Student: The target is an HTH crp-type domain-containing protein from Streptomyces.

Its sequence is: MNVPLAGFHNPAAWEQLPNARLSPTARDIFDVLQGRQEPRGHVRITQNELATRLNTTQSAISRAMSELRDTGLIHARTRHGQILIHPLYAGYESLAHMVNHIQDPDTHLWPLAFPASDIRPPRRCDPHPTPDGDGGEPAPTPAPRPHLHLAG

The starting minibinder is: GEELSEEESKELEKAREIFALQINLESLLKKANEVRKDPSKKKAKRWIKRTLKRMLKYFSEKSIKRMLREMAERIGAEEEDLEYLLEELEKVA

Folding the sequences together gives this model.
Amino acid sequence: MNVPLAGFHNPAAWEQLPNARLSPTARDIFDVLQGRQEPRGHVRITQNELATRLNTTQSAISRAMSELRDTGLIHARTRHGQILIHPLYAGYESLAHMVNHIQDPDTHLWPLAFPASDIRPPRRCDPHPTPDGDGGEPAPTPAPRPHLHLAG
Amino acid sequence: GEELSEEESKELEKAREIFALQINLESLLKKANEVRKDPSKKKAKRWIKRTLKRMLKYFSEKSIKRMLREMAERIGAEEEDLEYLLEELEKVA
Repeated sequence: MNVPLAGFHNPAAWEQLPNARLSPTARDIFDVLQGRQEPRGHVRITQNELATRLNTTQSAISRAMSELRDTGLIHARTRHGQILIHPLYAGYESLAHMVNHIQDPDTHLWPLAFPASDIRPPRRCDPHPTPDGDGGEPAPTPAPRPHLHLAG
Repeated sequence: GEELSEEESKELEKAREIFALQINLESLLKKANEVRKDPSKKKAKRWIKRTLKRMLKYFSEKSIKRMLREMAERIGAEEEDLEYLLEELEKVA
């Protein structure tokens, strides 16, 4: 199978990926999908193939694929074996190719389901969930935002 | 050239803006709720219009509507908040 060369990845997407809180298996799957993607983020791979490649069970793959779907990083429509990487996370030949893909009104563009935040969100399935702080309006003294001069 | 040119720097900035605008969907719905409940919030109203105009630079109107509907469904936004944004989008499209 010929995989076209895709040298551009959106740096903002990479910076925000940790906010998806992917399990190690889900992260591994995402790497495999990135490496096998065809143009516009299309990937043909079955869950059995993923289980063999990652040396794990099909049930572990199924759960991890659900994480990728729930975060919006992939869309797995019913044409079996076909997975679509979110257009902001797909690889492209250039920024212009990404923009053209996103601007096409026929492109499947769906929202990501994790926040764009400087602070990584808490895990959704914390084994010892801490209640919200005091549900009221405590006025904690948050750490001030640091003064950062990132642009010279 | 071999170094980042002015043009390459602007392209990277555009890539960051595209991602940031896609992530603003939830904020748009929350701001719509604020404006609907307090119409005197003119800064929020202006921010909504500006953000929708910026999104139209990179996303089709069809895509913006679909994304807003899907986000509204995900967070359980009121139908009136979504309707407000769809109306504002039509005004600036």

Tutor: Every structure and binding outcome here is predicted, and none is measured.

Student: What does Q22H do to the binder?

Tutor: It is expected to help. In helix 1, the glutamine rests against target L88 and hydrogen-bonds to the backbone of W110. Histidine keeps both contacts, adds a hydrogen bond to target H86, and lies against H86, L109 and L112. A flat, polar ring seems to suit this partly hydrophobic site. Q22H is carried forward.

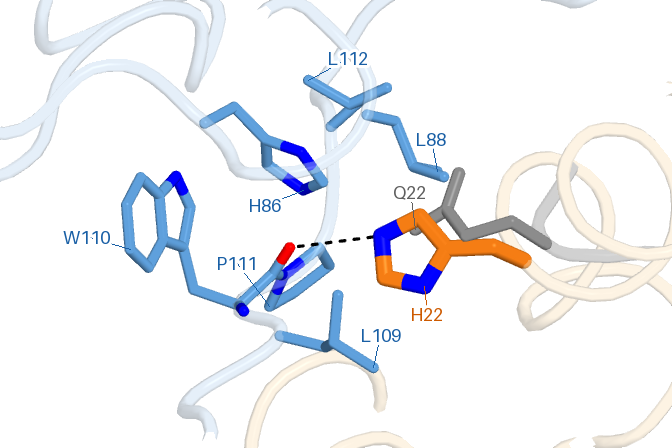
Q22H is shown with target H86, L88, W110 and L112, with the old side chain gray, the new one orange and target residues blue. Only one of the repeated predictions is pictured each time, with dashes for its possible hydrogen bonds; a bond that most other predictions lack is treated as absent in the text.

Student: What about L4M?

Tutor: Computed binding stays about the same. Neither side chain at this loop position makes a lasting target contact. The binder shifts and some contacts change elsewhere, but to no net effect, so L4 stays.

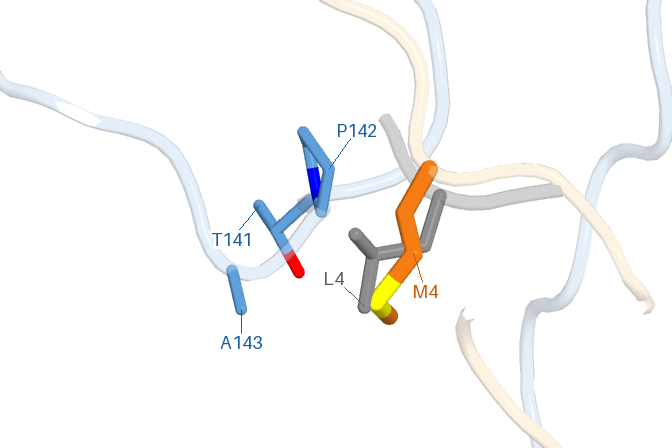
L4M is shown with target T141, P142 and A143, the old binder overlaid on the new pose.

Student: And K10E+K14I+I23A?

Tutor: Predicted affinity increases. All three sit in helix 1, where position 10 has no stable target contact either way. Position 14 trades target V99 for L95, a reasonable partner for hydrophobic isoleucine. Position 23 gives up packing against target L112 and A116, with alanine only grazing A116. The binder also repositions, so no one substitution can take the credit. This becomes the best design so far.

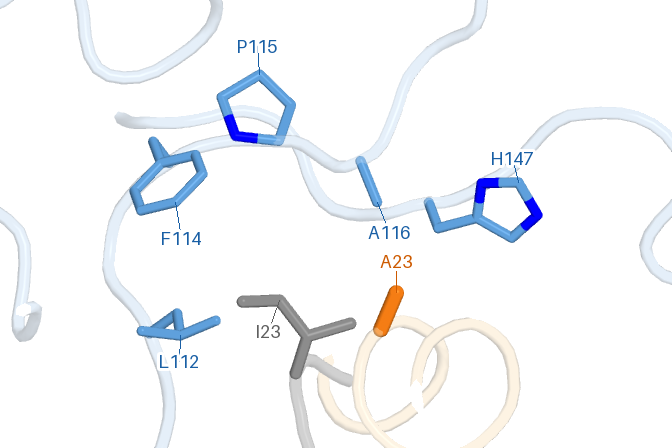
I23A is shown with target L112, F114 and A116.

Student: How does A15L+N24H+E70I compare?

Tutor: It is about as likely to bind, by the model, and is not kept. Leucine at 15 retains the backbone hydrogen bond to target N10 and nestles among F8, P11, L95 and M98. Position 24 stays out of the interface. In helix 3, isoleucine at 70 meets target W110 and P111 but loses glutamate's hydrogen bond to H108. The gains and losses may cancel.

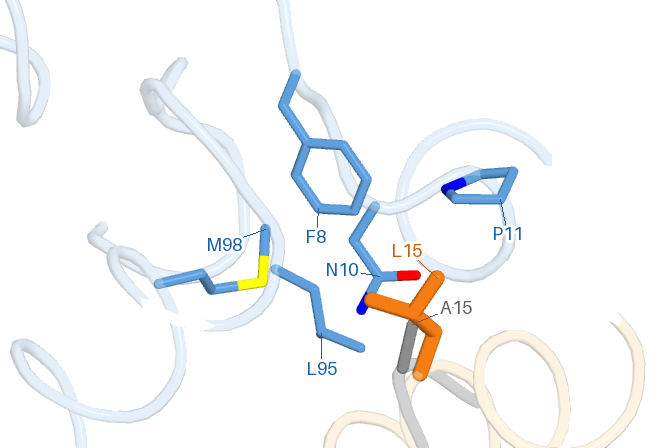
A15L is shown with target F8, N10, P11, L95 and M98.

Student: What happens with E70F?

Tutor: Computed binding goes down. Phenylalanine lies against target P111, as glutamate does, but cannot hydrogen-bond to H108. Binder R66 also stops packing against that histidine. This suggests that the polar tip of E70 is useful, and E70 stays.

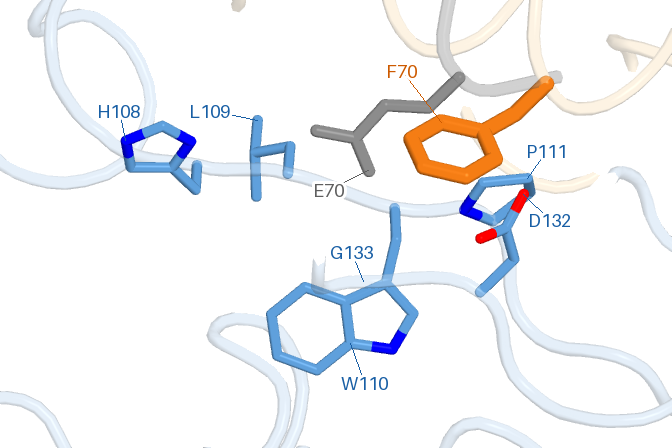
E70F is shown with target H108, W110 and P111.

Student: What about H22E+W47F+R66Q?

Tutor: That is expected to hurt badly. In the best design so far, H22 sits against target L88, P111 and L112 and hydrogen-bonds to the L112 backbone. Glutamate merely brushes P111 and L112. In helix 3, glutamine at 66 loses arginine's hydrogen bond and packing with target H108. Position 47, in helix 2, does not engage the target, so the other two substitutions are the likelier causes.

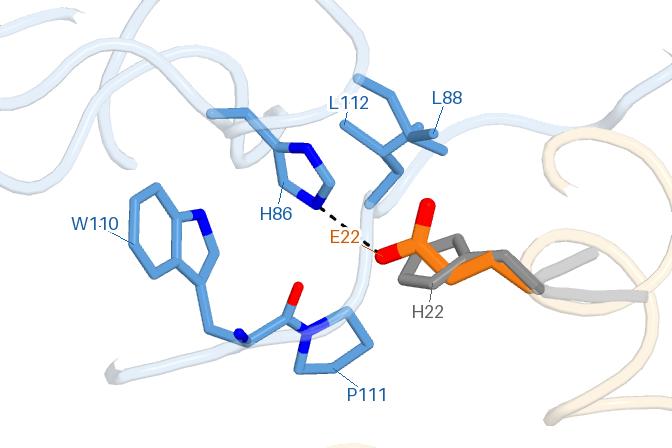
H22E is shown with target L88, P111 and L112.

Student: And E26I+K62E+E70F?

Tutor: Predicted affinity decreases sharply. K62, in helix 3, forms a salt bridge with target D106. Glutamate still touches target P105 but loses that bridge, and the like charges may repel. Phenylalanine at 70 holds no consistent contact here, and position 26 has none before or after. The binder moves, losing helix 1 contacts with target N10, P11 and A12. E70F alone costs less, so the charge reversal plausibly adds to the damage.

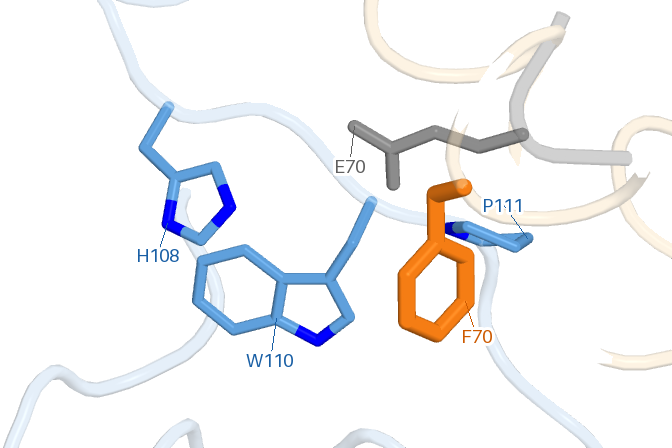
E70F is shown with target H108, W110 and P111.

Student: How does A15R+S60Y+M67V fare?

Tutor: It is far less likely to bind, by the model. Beforehand, the backbone of binder A15 hydrogen-bonds to target N10, loop residue S60 touches target P105, and M67 in helix 3 meets target L109. The variant cannot be placed reliably, so there are no new contacts to explain the result. Crowding by arginine or tyrosine and the shorter reach of valine are only possibilities.

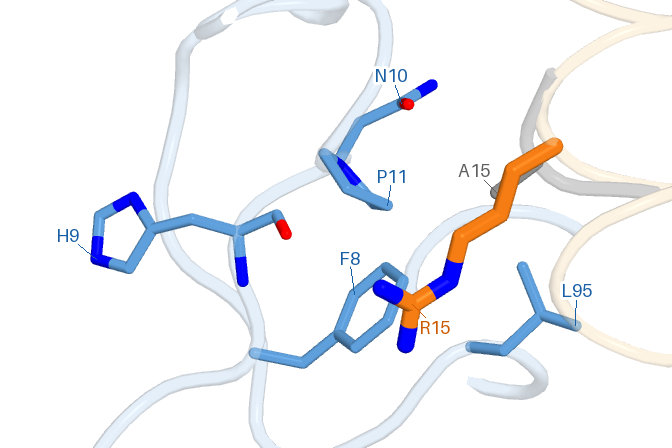
A15R is shown with target F8, N10, P11 and L95, the variant overlaid on the earlier design's pose.

Student: What does H22S+S63A+E70Y do?

Tutor: Computed binding goes down steeply. Serine at 22 only skims target L88, P111 and L112 and loses the hydrogen bond to the L112 backbone. In helix 3, alanine at 63 settles against target L109, which serine only grazes. Tyrosine at 70 hydrogen-bonds to target H75 and H108 and lies against W110 and P111. The binder shifts, however, and its R74 lets go of target P111 and L112. The additions apparently cannot make up for the losses at 22 and 74.

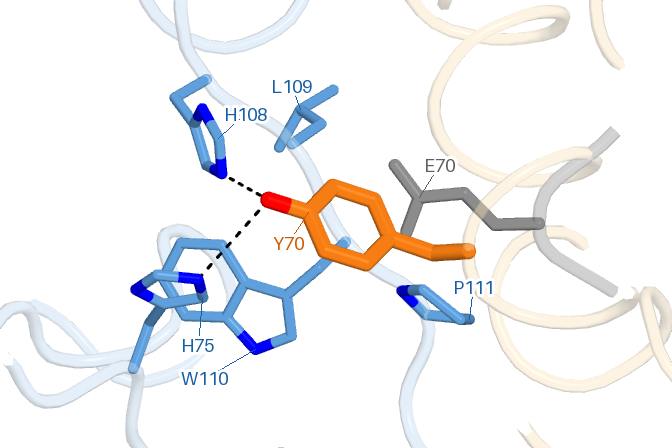
E70Y is shown with target H75, H108, W110 and P111.

Student: And E11I+H22W+K31F?

Tutor: Predicted affinity decreases greatly. In helix 1, position 11 touches target L95 with either side chain, and position 31 remains unengaged. Tryptophan at 22 reaches target H86, L88, L109 and P111, but loses the packing and backbone hydrogen bond at L112 as the binder shifts. The larger ring may fit the site's polar groups poorly, though this variant does not isolate it.

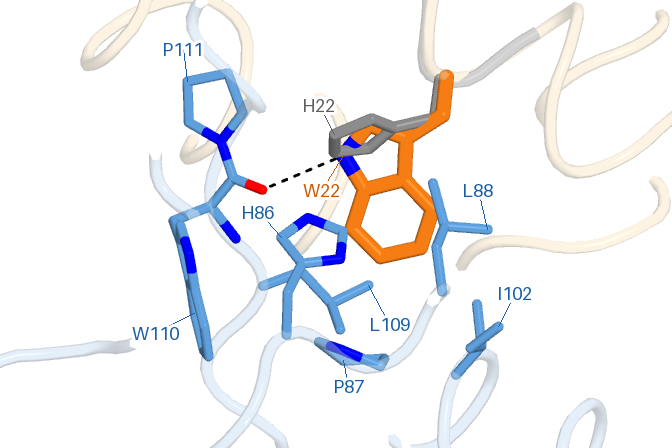
H22W is shown with target H86, L88, L109 and P111, the old binder overlaid on the new pose.

Student: What about E26D+R66Q+E70A?

Tutor: It is expected to hurt. Binder R66 and E70 both hydrogen-bond to target H108, and both bonds disappear. Glutamine only brushes H108 and L109, while alanine keeps the contact with target P111. Position 26 again has no partner, so the loss at H108 is the likeliest explanation.

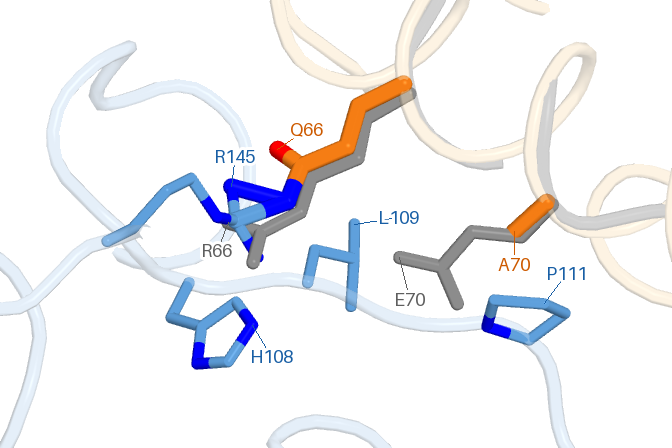
R66Q+E70A is shown with target H108, L109 and P111, the old binder overlaid on the new pose.

Student: What does H22E do alone?

Tutor: The variant is much less likely to bind, by the model. Histidine's packing and its hydrogen bond to the target backbone vanish, the binder shifts, and glutamate makes only glancing contact with target P111 through F114. This substitution is thus enough for a large predicted loss, perhaps because a carboxylate is costly to bury among leucines and backbone carbonyls.

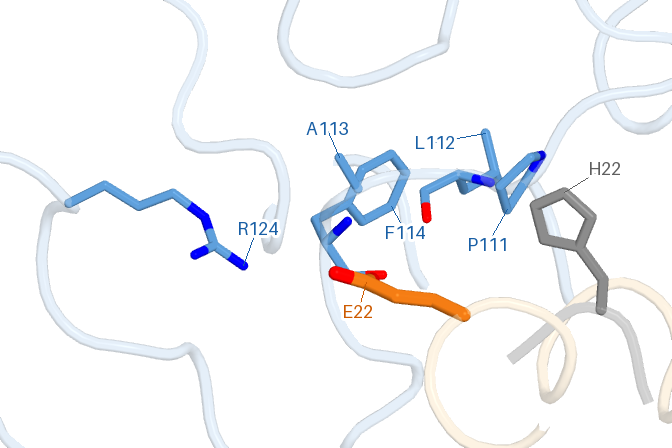
H22E is shown with target P111, L112, A113 and F114, the old binder overlaid on the new pose.

Student: And H22D+N24L+W47F?

Tutor: Computed binding goes far down. No reliable bound arrangement emerges, so the new contacts are unknown. In the best design so far, binder positions 24 and 47 lie outside the interface, while H22 meets target L88, P111 and L112. By analogy with H22E, the acidic aspartate is the main suspect.

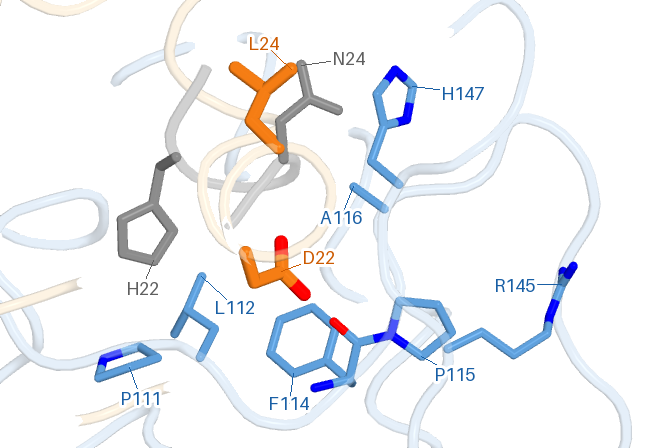
H22D+N24L is shown with target P111, L112 and F114, the variant overlaid on the earlier design's pose.

Student: How about A23M+L25V+S60P?

Tutor: Predicted affinity increases. Where alanine at 23 hardly reaches target A116, methionine extends across L112, F114 and A116, a hydrophobic patch that should suit its flexible, nonpolar chain. Nearby, valine at 25 loses leucine's contact with target P111. Proline at 60 keeps target P105, adds Q103 and may stiffen the binder's loop. As the binder shifts, its H22 regains the hydrogen bond to target H86, while its K57 and R66 lose theirs to target Q103 and H108. The substitutions cannot be credited separately, and all three are kept.

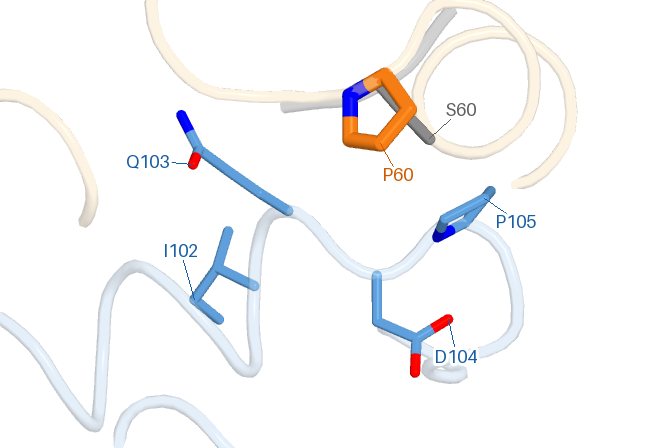
S60P is shown with target Q103 and P105.

Student: What does L12V do?

Tutor: Computed binding is essentially unchanged. The shorter valine in helix 1 loses contact with target P111's distant counterpart P11, but binder A15 now touches P11, which may compensate. L12 stays.

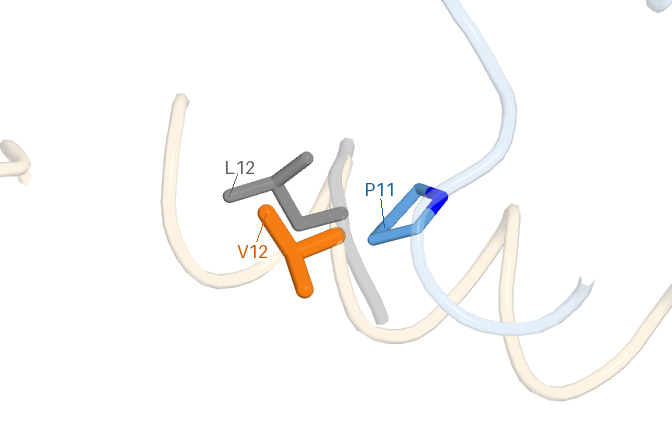
L12V is shown with target P11, the old binder overlaid on the new pose.

Student: Which design is best overall?

Tutor: The one carrying K10E+K14I+Q22H+I23M+L25V+S60P relative to the start. It is far more likely to bind than the starting design, by the model, and its interface is predicted with confidence.

Its sequence is: GEELSEEESEELEIAREIFALHMNVESLLKKANEVRKDPSKKKAKRWIKRTLKRMLKYFPEKSIKRMLREMAERIGAEEEDLEYLLEELEKVA

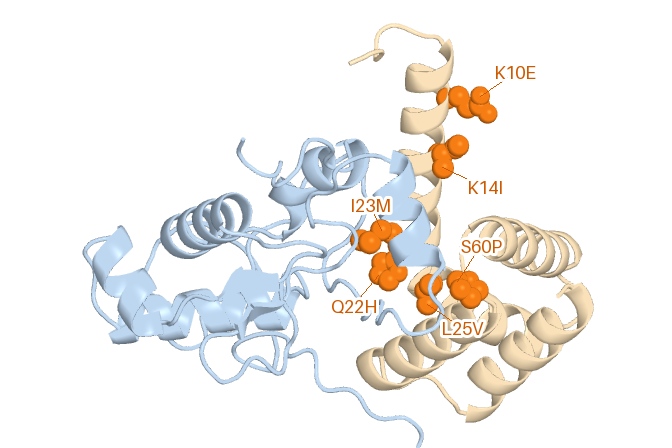
The final complex is shown with the target pale blue, the binder pale orange and side chains that differ from the start as orange spheres.

Student: So what does this target want from a binder?

Tutor: The predictions favor histidine at binder position 22, where it can both pack and hydrogen-bond among target H86, L88 and the loop from L109 to L112. Glutamine does less well and glutamate far less well. Aspartate, serine and tryptophan also look worth avoiding, though they appear only in combinations.

Around it, the favored design has nonpolar side chains: I14 on target L95, M23 on L112, F114 and A116, and P60 on Q103 and P105, each introduced alongside other substitutions. Binder F19 lies against target A12, L88, Y89 and L112, binder F59 and M67 meet target L109, and binder M71 and R74 cover target P111, although no variant isolates their contributions.

Along helix 3, the predictions favor keeping polar partners: positively charged K62 for target D106, and R66 and E70 beside target H108. Avoid an acid facing D106, and avoid trading hydrogen bonds for bulk, since extra contacts alone do not reliably raise predicted affinity.